# Mutating a nanobody against a DUF3168 domain-containing protein

The target was a DUF3168 domain-containing protein from an unclassified Paenibacillus.

Target sequence: MKAIMPTQTALYNFLKGNATLISKVKGVFDEVPQDQAFPYVVFGEFTSTPYKTFGRGGENVEAVIWVCSRYKGFKEAIDIGGVITELLDGDVDTKLTIAGYEHVMTKYKSAQTQRDNDGTTRYAILTFDILVQKQ

Starting nanobody, numbered sequentially along the chain: QVKLQESGGGLVQPGGSLRLSCASSVPISRLHGMGWYRQAPGKQRELVAGILVNGITDYADSVKGRFTISRDDAKNTVFLQMNSLTTEDTAVYYCNAVEYYRSGELQYWGQGTQVTVSS

Here is the predicted structure of the unmutated complex.
Amino acid sequence: MKAIMPTQTALYNFLKGNATLISKVKGVFDEVPQDQAFPYVVFGEFTSTPYKTFGRGGENVEAVIWVCSRYKGFKEAIDIGGVITELLDGDVDTKLTIAGYEHVMTKYKSAQTQRDNDGTTRYAILTFDILVQKQ
Amino acid sequence: QVKLQESGGGLVQPGGSLRLSCASSVPISRLHGMGWYRQAPGKQRELVAGILVNGITDYADSVKGRFTISRDDAKNTVFLQMNSLTTEDTAVYYCNAVEYYRSGELQYWGQGTQVTVSS
Repeated sequence: MKAIMPTQTALYNFLKGNATLISKVKGVFDEVPQDQAFPYVVFGEFTSTPYKTFGRGGENVEAVIWVCSRYKGFKEAIDIGGVITELLDGDVDTKLTIAGYEHVMTKYKSAQTQRDNDGTTRYAILTFDILVQKQ
Repeated sequence: QVKLQESGGGLVQPGGSLRLSCASSVPISRLHGMGWYRQAPGKQRELVAGILVNGITDYADSVKGRFTISRDDAKNTVFLQMNSLTTEDTAVYYCNAVEYYRSGELQYWGQGTQVTVSS
């Protein structure tokens, strides 16, 4: 799990610095402030699995990212989720700056939609594999 | 399924050079890494050189300074330039690719190409 926090920090800085995403959301968070306006992005669970390639060690960091929306329907959550997916694993090879690690690649893994128990909040839940190796 | 095709092996005199190529059936930008292993008669298969999609390379100590691995994403091909060859380099050379699929790691192997260093 040594790569989890550096990877989350790199994702935060990358997403927060993107003008297109920031124009569509009220914030990007690890911990959502009380009374935060919708829509917003929040980090979910991060999972790390060690691996070796050609004798060099690394970690596969599985990152979950939530888009949270109060638009009636899933359109807003899906649209924002599409922006995030294109930024992280789109046509342009994106390099993340991860302290203490070399970013090898990011792969889009899955997405799903979900409603909250309050009946008013819609989610797009995105999962990425982020492969890193120790510097 | 990733299919790998090696070429460039053959017979060469000591001190000579060869260039191995490994063409991939899929974009190599999708693969985590590619590399070369070799196996001499009666010995275990050993890493020769590897290159990751981000350009990081690794070499066995026995080939450092003599061998260079490189990639050409436009051609979906990885190369191994082998210089200053000795009889100790005689082996079947296998191309290897590593891919992540459904959060699992998969490895693919070519059929191998013979390199023979003999006077």

Every structure and outcome below reflects a prediction model's reading of the interface, not a laboratory measurement.

## CDR2 and the neighbouring CDR residues

The first trial combined Ile51Val and Asn54Gln in CDR2 and was predicted to destabilize the complex severely. Binder Asn54 had hydrogen-bonded to the backbone of target His103 and rested against Val104, while binder Ile51 only grazed target Phe54. The mutant could not be reliably placed on the target. A longer amide may have overshot the backbone, but the mutations were not tested separately.

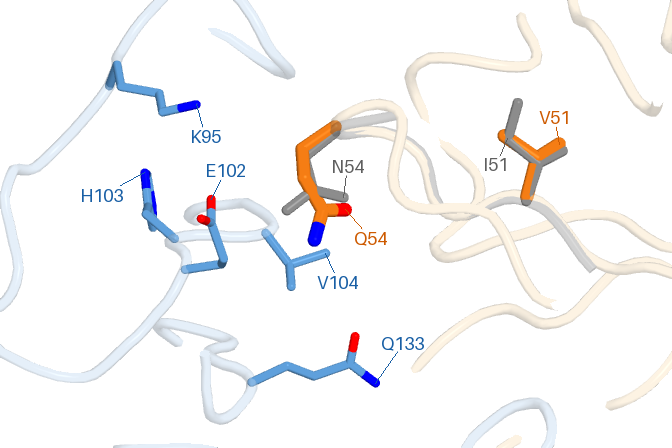
Asn54Gln and Ile51Val with target Glu102, His103 and Val104, showing old side chains in gray, new ones in orange and target residues in blue. These views use one predicted model apiece and draw its polar contacts as dashes; some don't hold up in repeat predictions, and the text doesn't count them.

Gly33Tyr and Met34Arg, in CDR1, were also predicted to be strongly destabilizing. Both original residues made only glancing contact with target Phe54, and no dependable binding mode emerged afterwards. An aromatic ring may not have fitted where glycine sat, or arginine may have disturbed the nanobody's own packing.

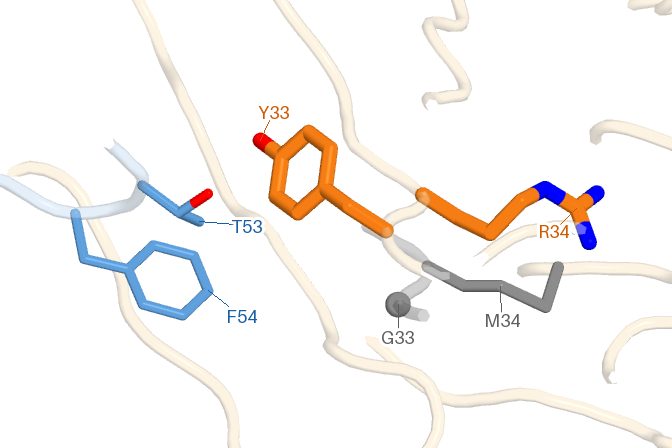
Gly33Tyr and Met34Arg with target Thr53 and Phe54.

Ile56Arg in CDR2 and Glu105Gln in CDR3 were together predicted to stabilize the complex, and this design became the running best. Binder Ile56 had lain against target Arg56 and Glu102. Arginine kept those contacts, formed a salt bridge with Glu102 and hydrogen-bonded to the backbone of target Lys134, apparently outweighing the nearby like charge. Binder Gln105, whose amide can donate hydrogen bonds, engaged target Thr53 and the Lys52 backbone, which glutamate had scarcely reached. Binder Val98 also settled against target Thr53 and Phe54. Either mutation could have contributed.

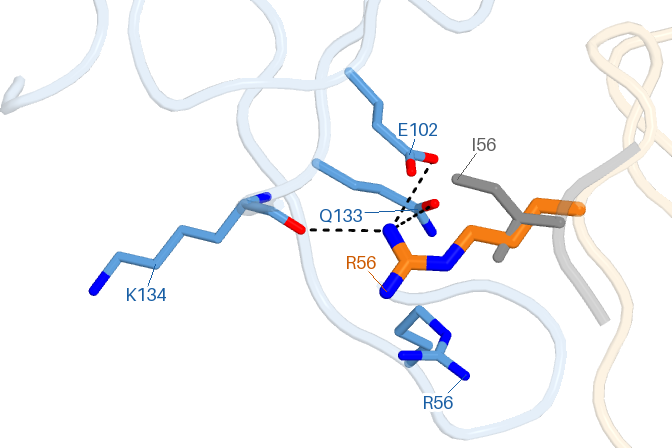
Ile56Arg with target Arg56, Glu102, Gln133 and Lys134.

The prediction for Gly50Val with Val53Leu, both in CDR2, was a large loss of stability. Binder Gly50 had sat at the edge of target Phe54, and binder Val53 against target Val104 and Met105. The mutant had no well-defined position on the target. Both mutations added bulk, so crowding was a plausible cause.

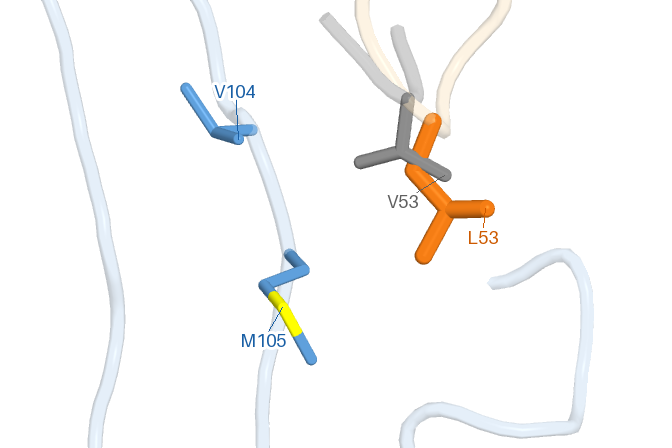
Val53Leu with target Val104 and Met105.

## The edge of CDR1

Ser29Arg alone was predicted to stabilize the complex and was carried forward. The serine had no persistent target contact, and the arginine merely brushed target Met105, which did little to explain the gain. A long, positive side chain may have suited the target's nearby acidic loop, which includes Asp89, Asp91 and Asp93.

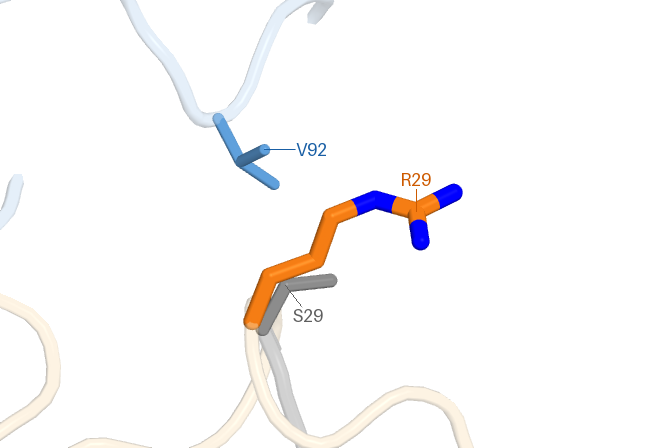
Ser29Arg with target Val92.

## Around target Phe54 and Arg56

Pairing Gly35Thr in CDR1 with Leu52Ile in CDR2 was predicted to destabilize the complex markedly. Binder Thr35 pressed against target Phe54, which glycine had hardly met, but framework Tyr37 lost that ring. Binder Ile52 kept leucine's contacts with target Thr53 and Phe54 but not Val104. Binder His32 moved its hydrogen bond from target Thr53 to Tyr51, and binder Arg30 lost a salt bridge to target Asp89. Branching close to the backbone may have upset a close fit.

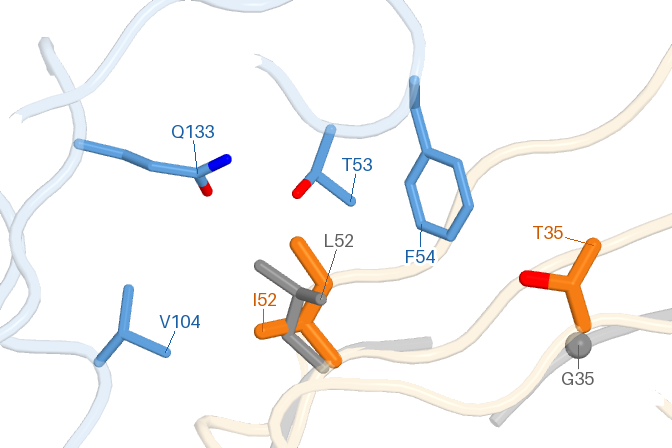
Leu52Ile and Gly35Thr with target Thr53, Phe54 and Val104.

Gly35Leu, tried with Arg102Gly in CDR3, likewise gave a large predicted destabilization. Binder Leu35 reached target Phe54, and Tyr37 again lost it. Binder Arg102 had only skimmed target Lys109 and Asp129, whereas the glycine backbone hydrogen-bonded to Asn60 and Asp129. The shared loss of the Tyr37 contact suggested that a side chain at position 35 displaced existing packing, although neither trial isolated it.

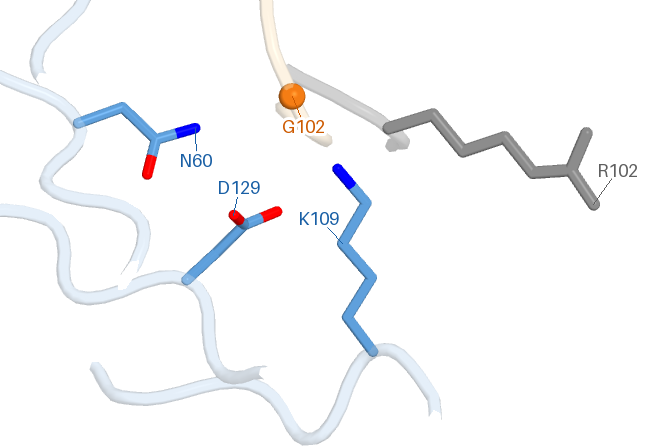
Arg102Gly with target Asn60, Lys109 and Asp129, the old binder superimposed on the new pose.

Val53Ile and Asp58Gly, both in CDR2, were predicted to make the complex much less stable. Binder Ile53 retained target Val104 and Met105 and added Val92. Glycine at 58, however, gave up the aspartate's packing and salt bridge with target Arg56. Binder Arg30 also lost target Asp89, and binder Ser103 its hydrogen bonding to target Asp129. Leaving the target arginine without this partner was one likely cost.

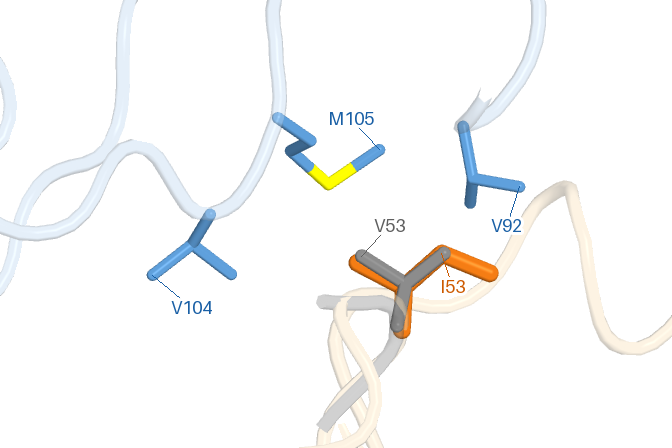
Val53Ile with target Val92, Val104 and Met105.

The single mutation Arg56Leu was predicted to destabilize the complex. Leucine still touched target Glu102 but could not reproduce the salt bridge to it or the hydrogen bonds to target Gln133 and the Lys134 backbone. Binder Arg30 lost its salt bridge too. Since removing the like-charge pairing with target Arg56 brought no net benefit, the binder arginine's polar contacts appeared to be worth more than the repulsion.

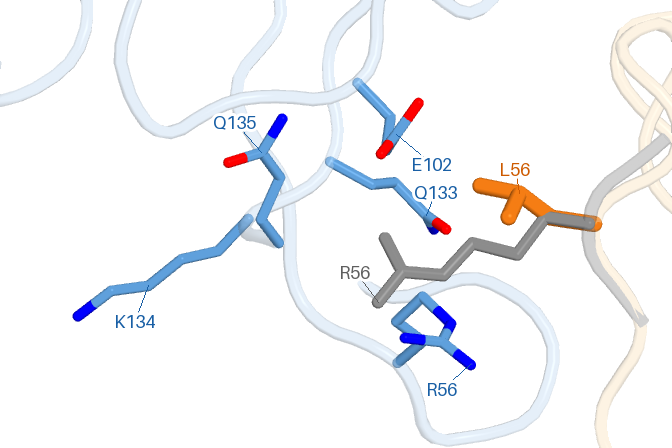
Arg56Leu with target Arg56, Glu102, Gln133 and Lys134.

A steep fall in stability was predicted for Leu52Lys with Arg56Ala, and the model found no convincing arrangement of the two proteins. Lysine introduced a charge where binder Leu52 had nestled among target Thr53, Phe54 and Val104, while alanine removed the arginine's polar reach. The pair probably compromised both kinds of interaction.

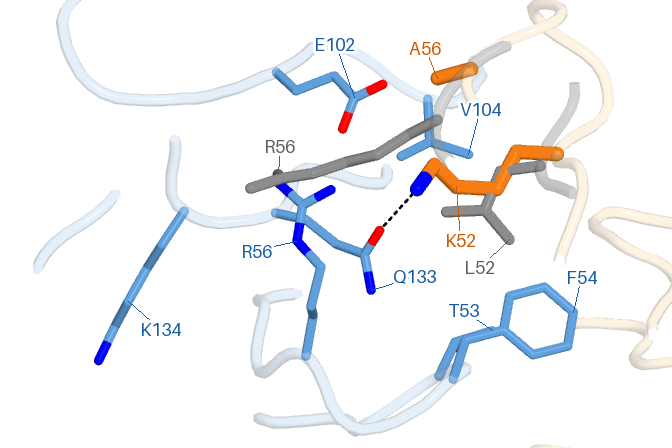
Leu52Lys and Arg56Ala with target Thr53, Phe54, Arg56, Glu102 and Val104.

## CDR3 on the target's strands, with changes in CDR1 and CDR2

Met34Ala in CDR1 with Tyr100Arg in CDR3 was predicted to destabilize the complex. Binder position 34 remained marginal to target Phe54. Binder Arg100 preserved tyrosine's contacts with target Tyr51 and Leu131, and its backbone hydrogen-bonded to target Lys107. Yet binder Ser103 lost its hydrogen bonds to target Lys109 and Asp129. A flexible, charged side chain may have supported CDR3 less well than a ring, though Ala34 could also have been responsible.

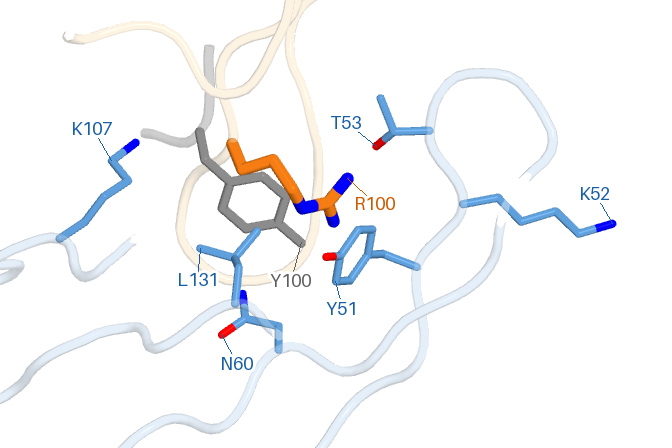
Tyr100Arg with target Tyr51, Lys107 and Leu131.

Asp58Asn with Tyr100Phe left the predicted stability essentially unchanged, and the running best was retained. Binder Asn58 replaced the salt bridge with hydrogen bonds to target Arg56 and the Phe54 backbone. Binder Phe100 lay against target Tyr51 and Leu131 as tyrosine had. Neither the charge at 58 nor the hydroxyl at 100 seemed essential. The salt bridge from binder Arg30 to target Asp89 also disappeared, so its loss did not always signal destabilization.

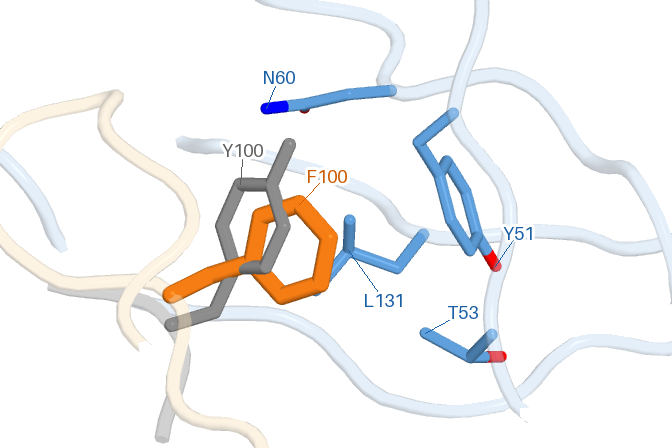
Tyr100Phe with target Tyr51, Asn60 and Leu131.

Arg29Lys and Asp58Leu together were predicted to be destabilizing. Binder Lys29 made only faint contact with target Asp91 and Met105. Binder Leu58 stayed against target Arg56 but offered neither a salt bridge nor a hydrogen bond. Binder Tyr100 gained target Asn60, while binder Ser103 lost target Asp129. The results with glycine, asparagine and leucine were consistent with a preference for a polar partner at 58, but each had come with another mutation.

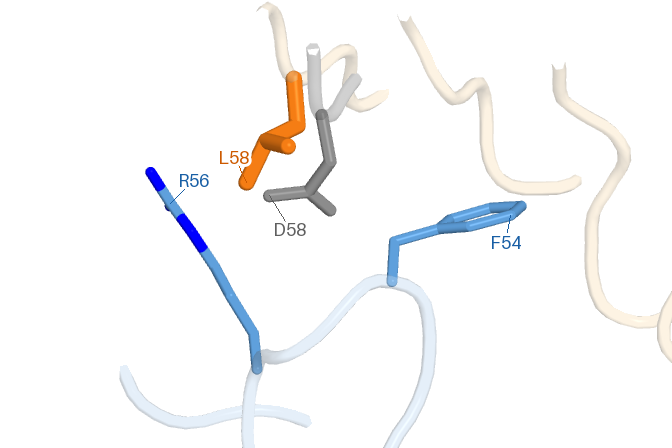
Asp58Leu with target Phe54 and Arg56.

Tyr100Trp and Gln107His, both in CDR3, were predicted to stabilize the complex and entered the running best. Tryptophan kept target Tyr51 and Leu131, extended across Asn60, Lys107 and Asp129, and hydrogen-bonded to Asp129. Binder position 107 had no lasting target contact before or after. The broad indole, with its hydrogen-bond donor, was therefore the likelier source of the gain, though it was not tested alone. The gain came despite binder His32 losing target Val104 and binder Val98 losing target Thr53.

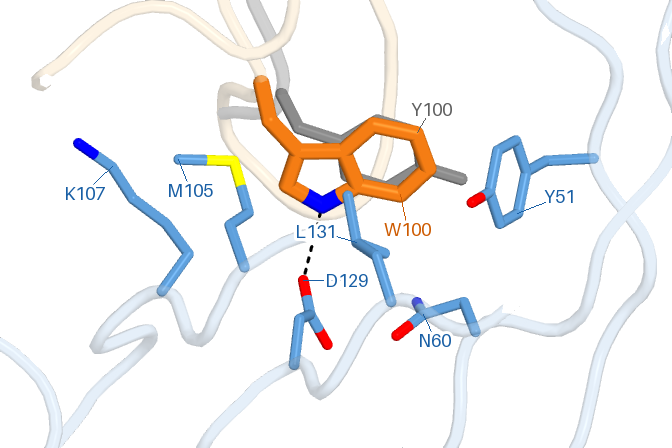
Tyr100Trp with target Tyr51, Asn60, Lys107, Asp129 and Leu131.

## Near target Tyr51, Thr53 and Arg56

On its own, Gly33Ile in CDR1 was predicted to destabilize the complex greatly. Where glycine had grazed target Phe54, isoleucine met target Tyr51. Binder Arg29 and Arg30 lost their hydrogen bonds to the backbone of target Asp91 and Gly90, respectively, and Arg30 lost its salt bridge to Asp89. New contacts, including a hydrogen bond from binder His32 to target Asp91, did not compensate. As the tyrosine trial had suggested, position 33 appeared to lack room for a bulky residue.

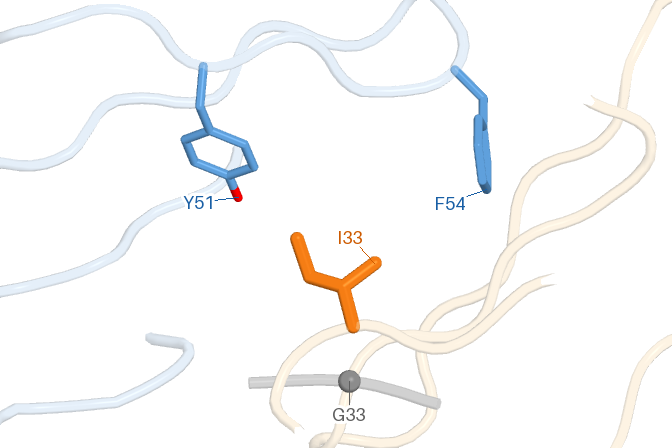
Gly33Ile with target Tyr51 and Phe54.

Arg56Trp in CDR2 with Val98Leu in CDR3 lowered the predicted stability. Tryptophan rested against target Arg56 but lost the hydrogen bonds to target Gln133 and the Lys134 backbone. Binder Leu98 added target Thr53 to valine's contact with Phe54, while binder His32 lost its hydrogen bond to that threonine. As with Arg56Leu, packing seemed a poor substitute for arginine's polar contacts.

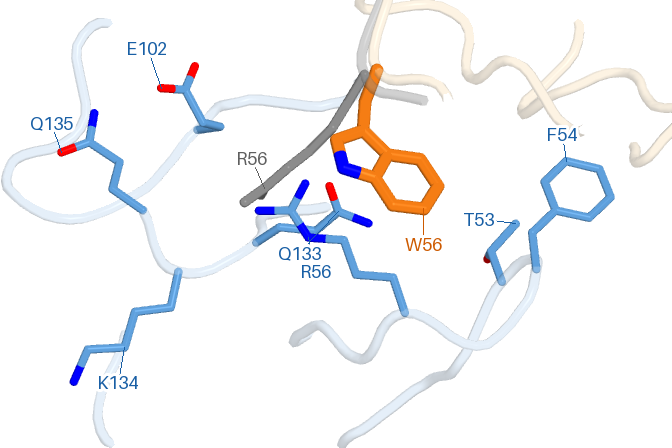
Arg56Trp with target Arg56, Gln133 and Lys134.

His32Leu in CDR1 was predicted neither to stabilize nor to destabilize the complex appreciably, and it was not kept. Leucine held on to target Thr53, Met105 and Leu131, but lost histidine's contact with Tyr51 and its hydrogen bond to Thr53. Binder Arg30 also lost its bond to the target Gly90 backbone. Nonpolar packing may have been enough on this largely hydrophobic patch.

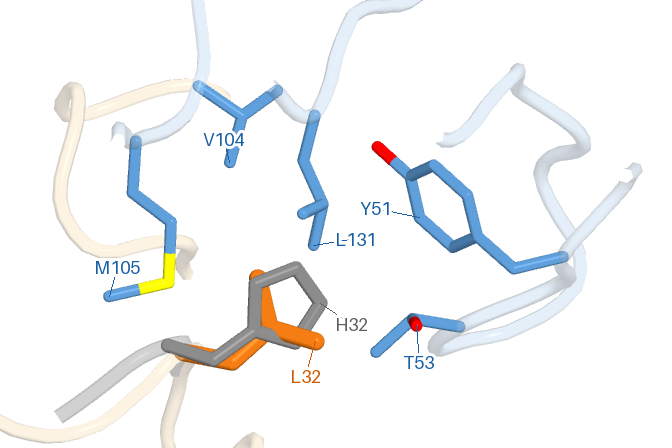
His32Leu with target Tyr51, Thr53, Met105 and Leu131.

## The resulting complex

The best design overall carried Ser29Arg, Ile56Arg, Tyr100Trp, Glu105Gln and Gln107His. It was predicted to form a far more stable complex than the starting nanobody, with a confidently modelled interface.

Final sequence: QVKLQESGGGLVQPGGSLRLSCASSVPIRRLHGMGWYRQAPGKQRELVAGILVNGRTDYADSVKGRFTISRDDAKNTVFLQMNSLTTEDTAVYYCNAVEWYRSGQLHYWGQGTQVTVSS

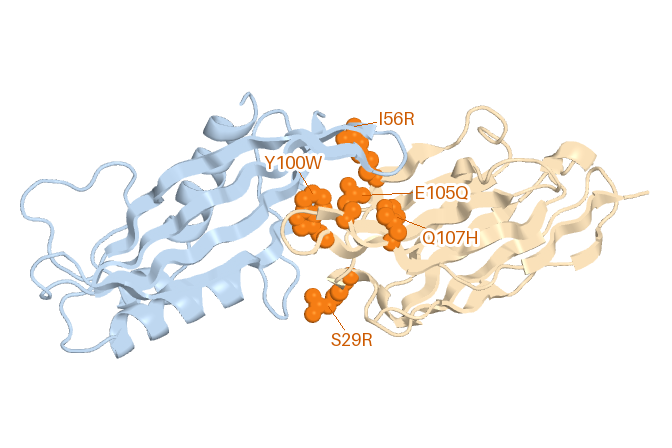
The whole final complex, with the target in pale blue, the binder in pale orange and side chains that differ from the start as orange spheres.

## What the predictions favored

On the target's strands, the predictions favored an aromatic residue at binder position 100, with the best design using tryptophan to span target Tyr51, Leu131 and Asp129. Beside it, binder Ser103 hydrogen-bonded to target Lys109 and Asp129, and binder Gln105 to target Thr53 and the Lys52 backbone.

Target Phe54 and Val104 were served by nonpolar side chains: binder Leu47 and Val98 met the former, Val53 the latter and Leu52 both. Binder Asn54 added a hydrogen bond to the target His103 backbone, and position 32 accepted histidine or leucine.

Around these patches, the predictions favored polar residues. Binder Arg56 reached target Gln133 and the Lys134 backbone, and aspartate or asparagine at 58 paired with target Arg56. In the final model, binder Arg29 formed a salt bridge with target Asp93, and binder Arg30 with target Asp89 and Asp91.

The predictions disfavored hydrophobic replacements for binder Arg56 and bulk at Gly33. With less certainty, because the mutations came in pairs, they also argued against enlarging Gly35 or Gly50, altering Leu52, Val53 or Asn54, and removing the polar group at 58.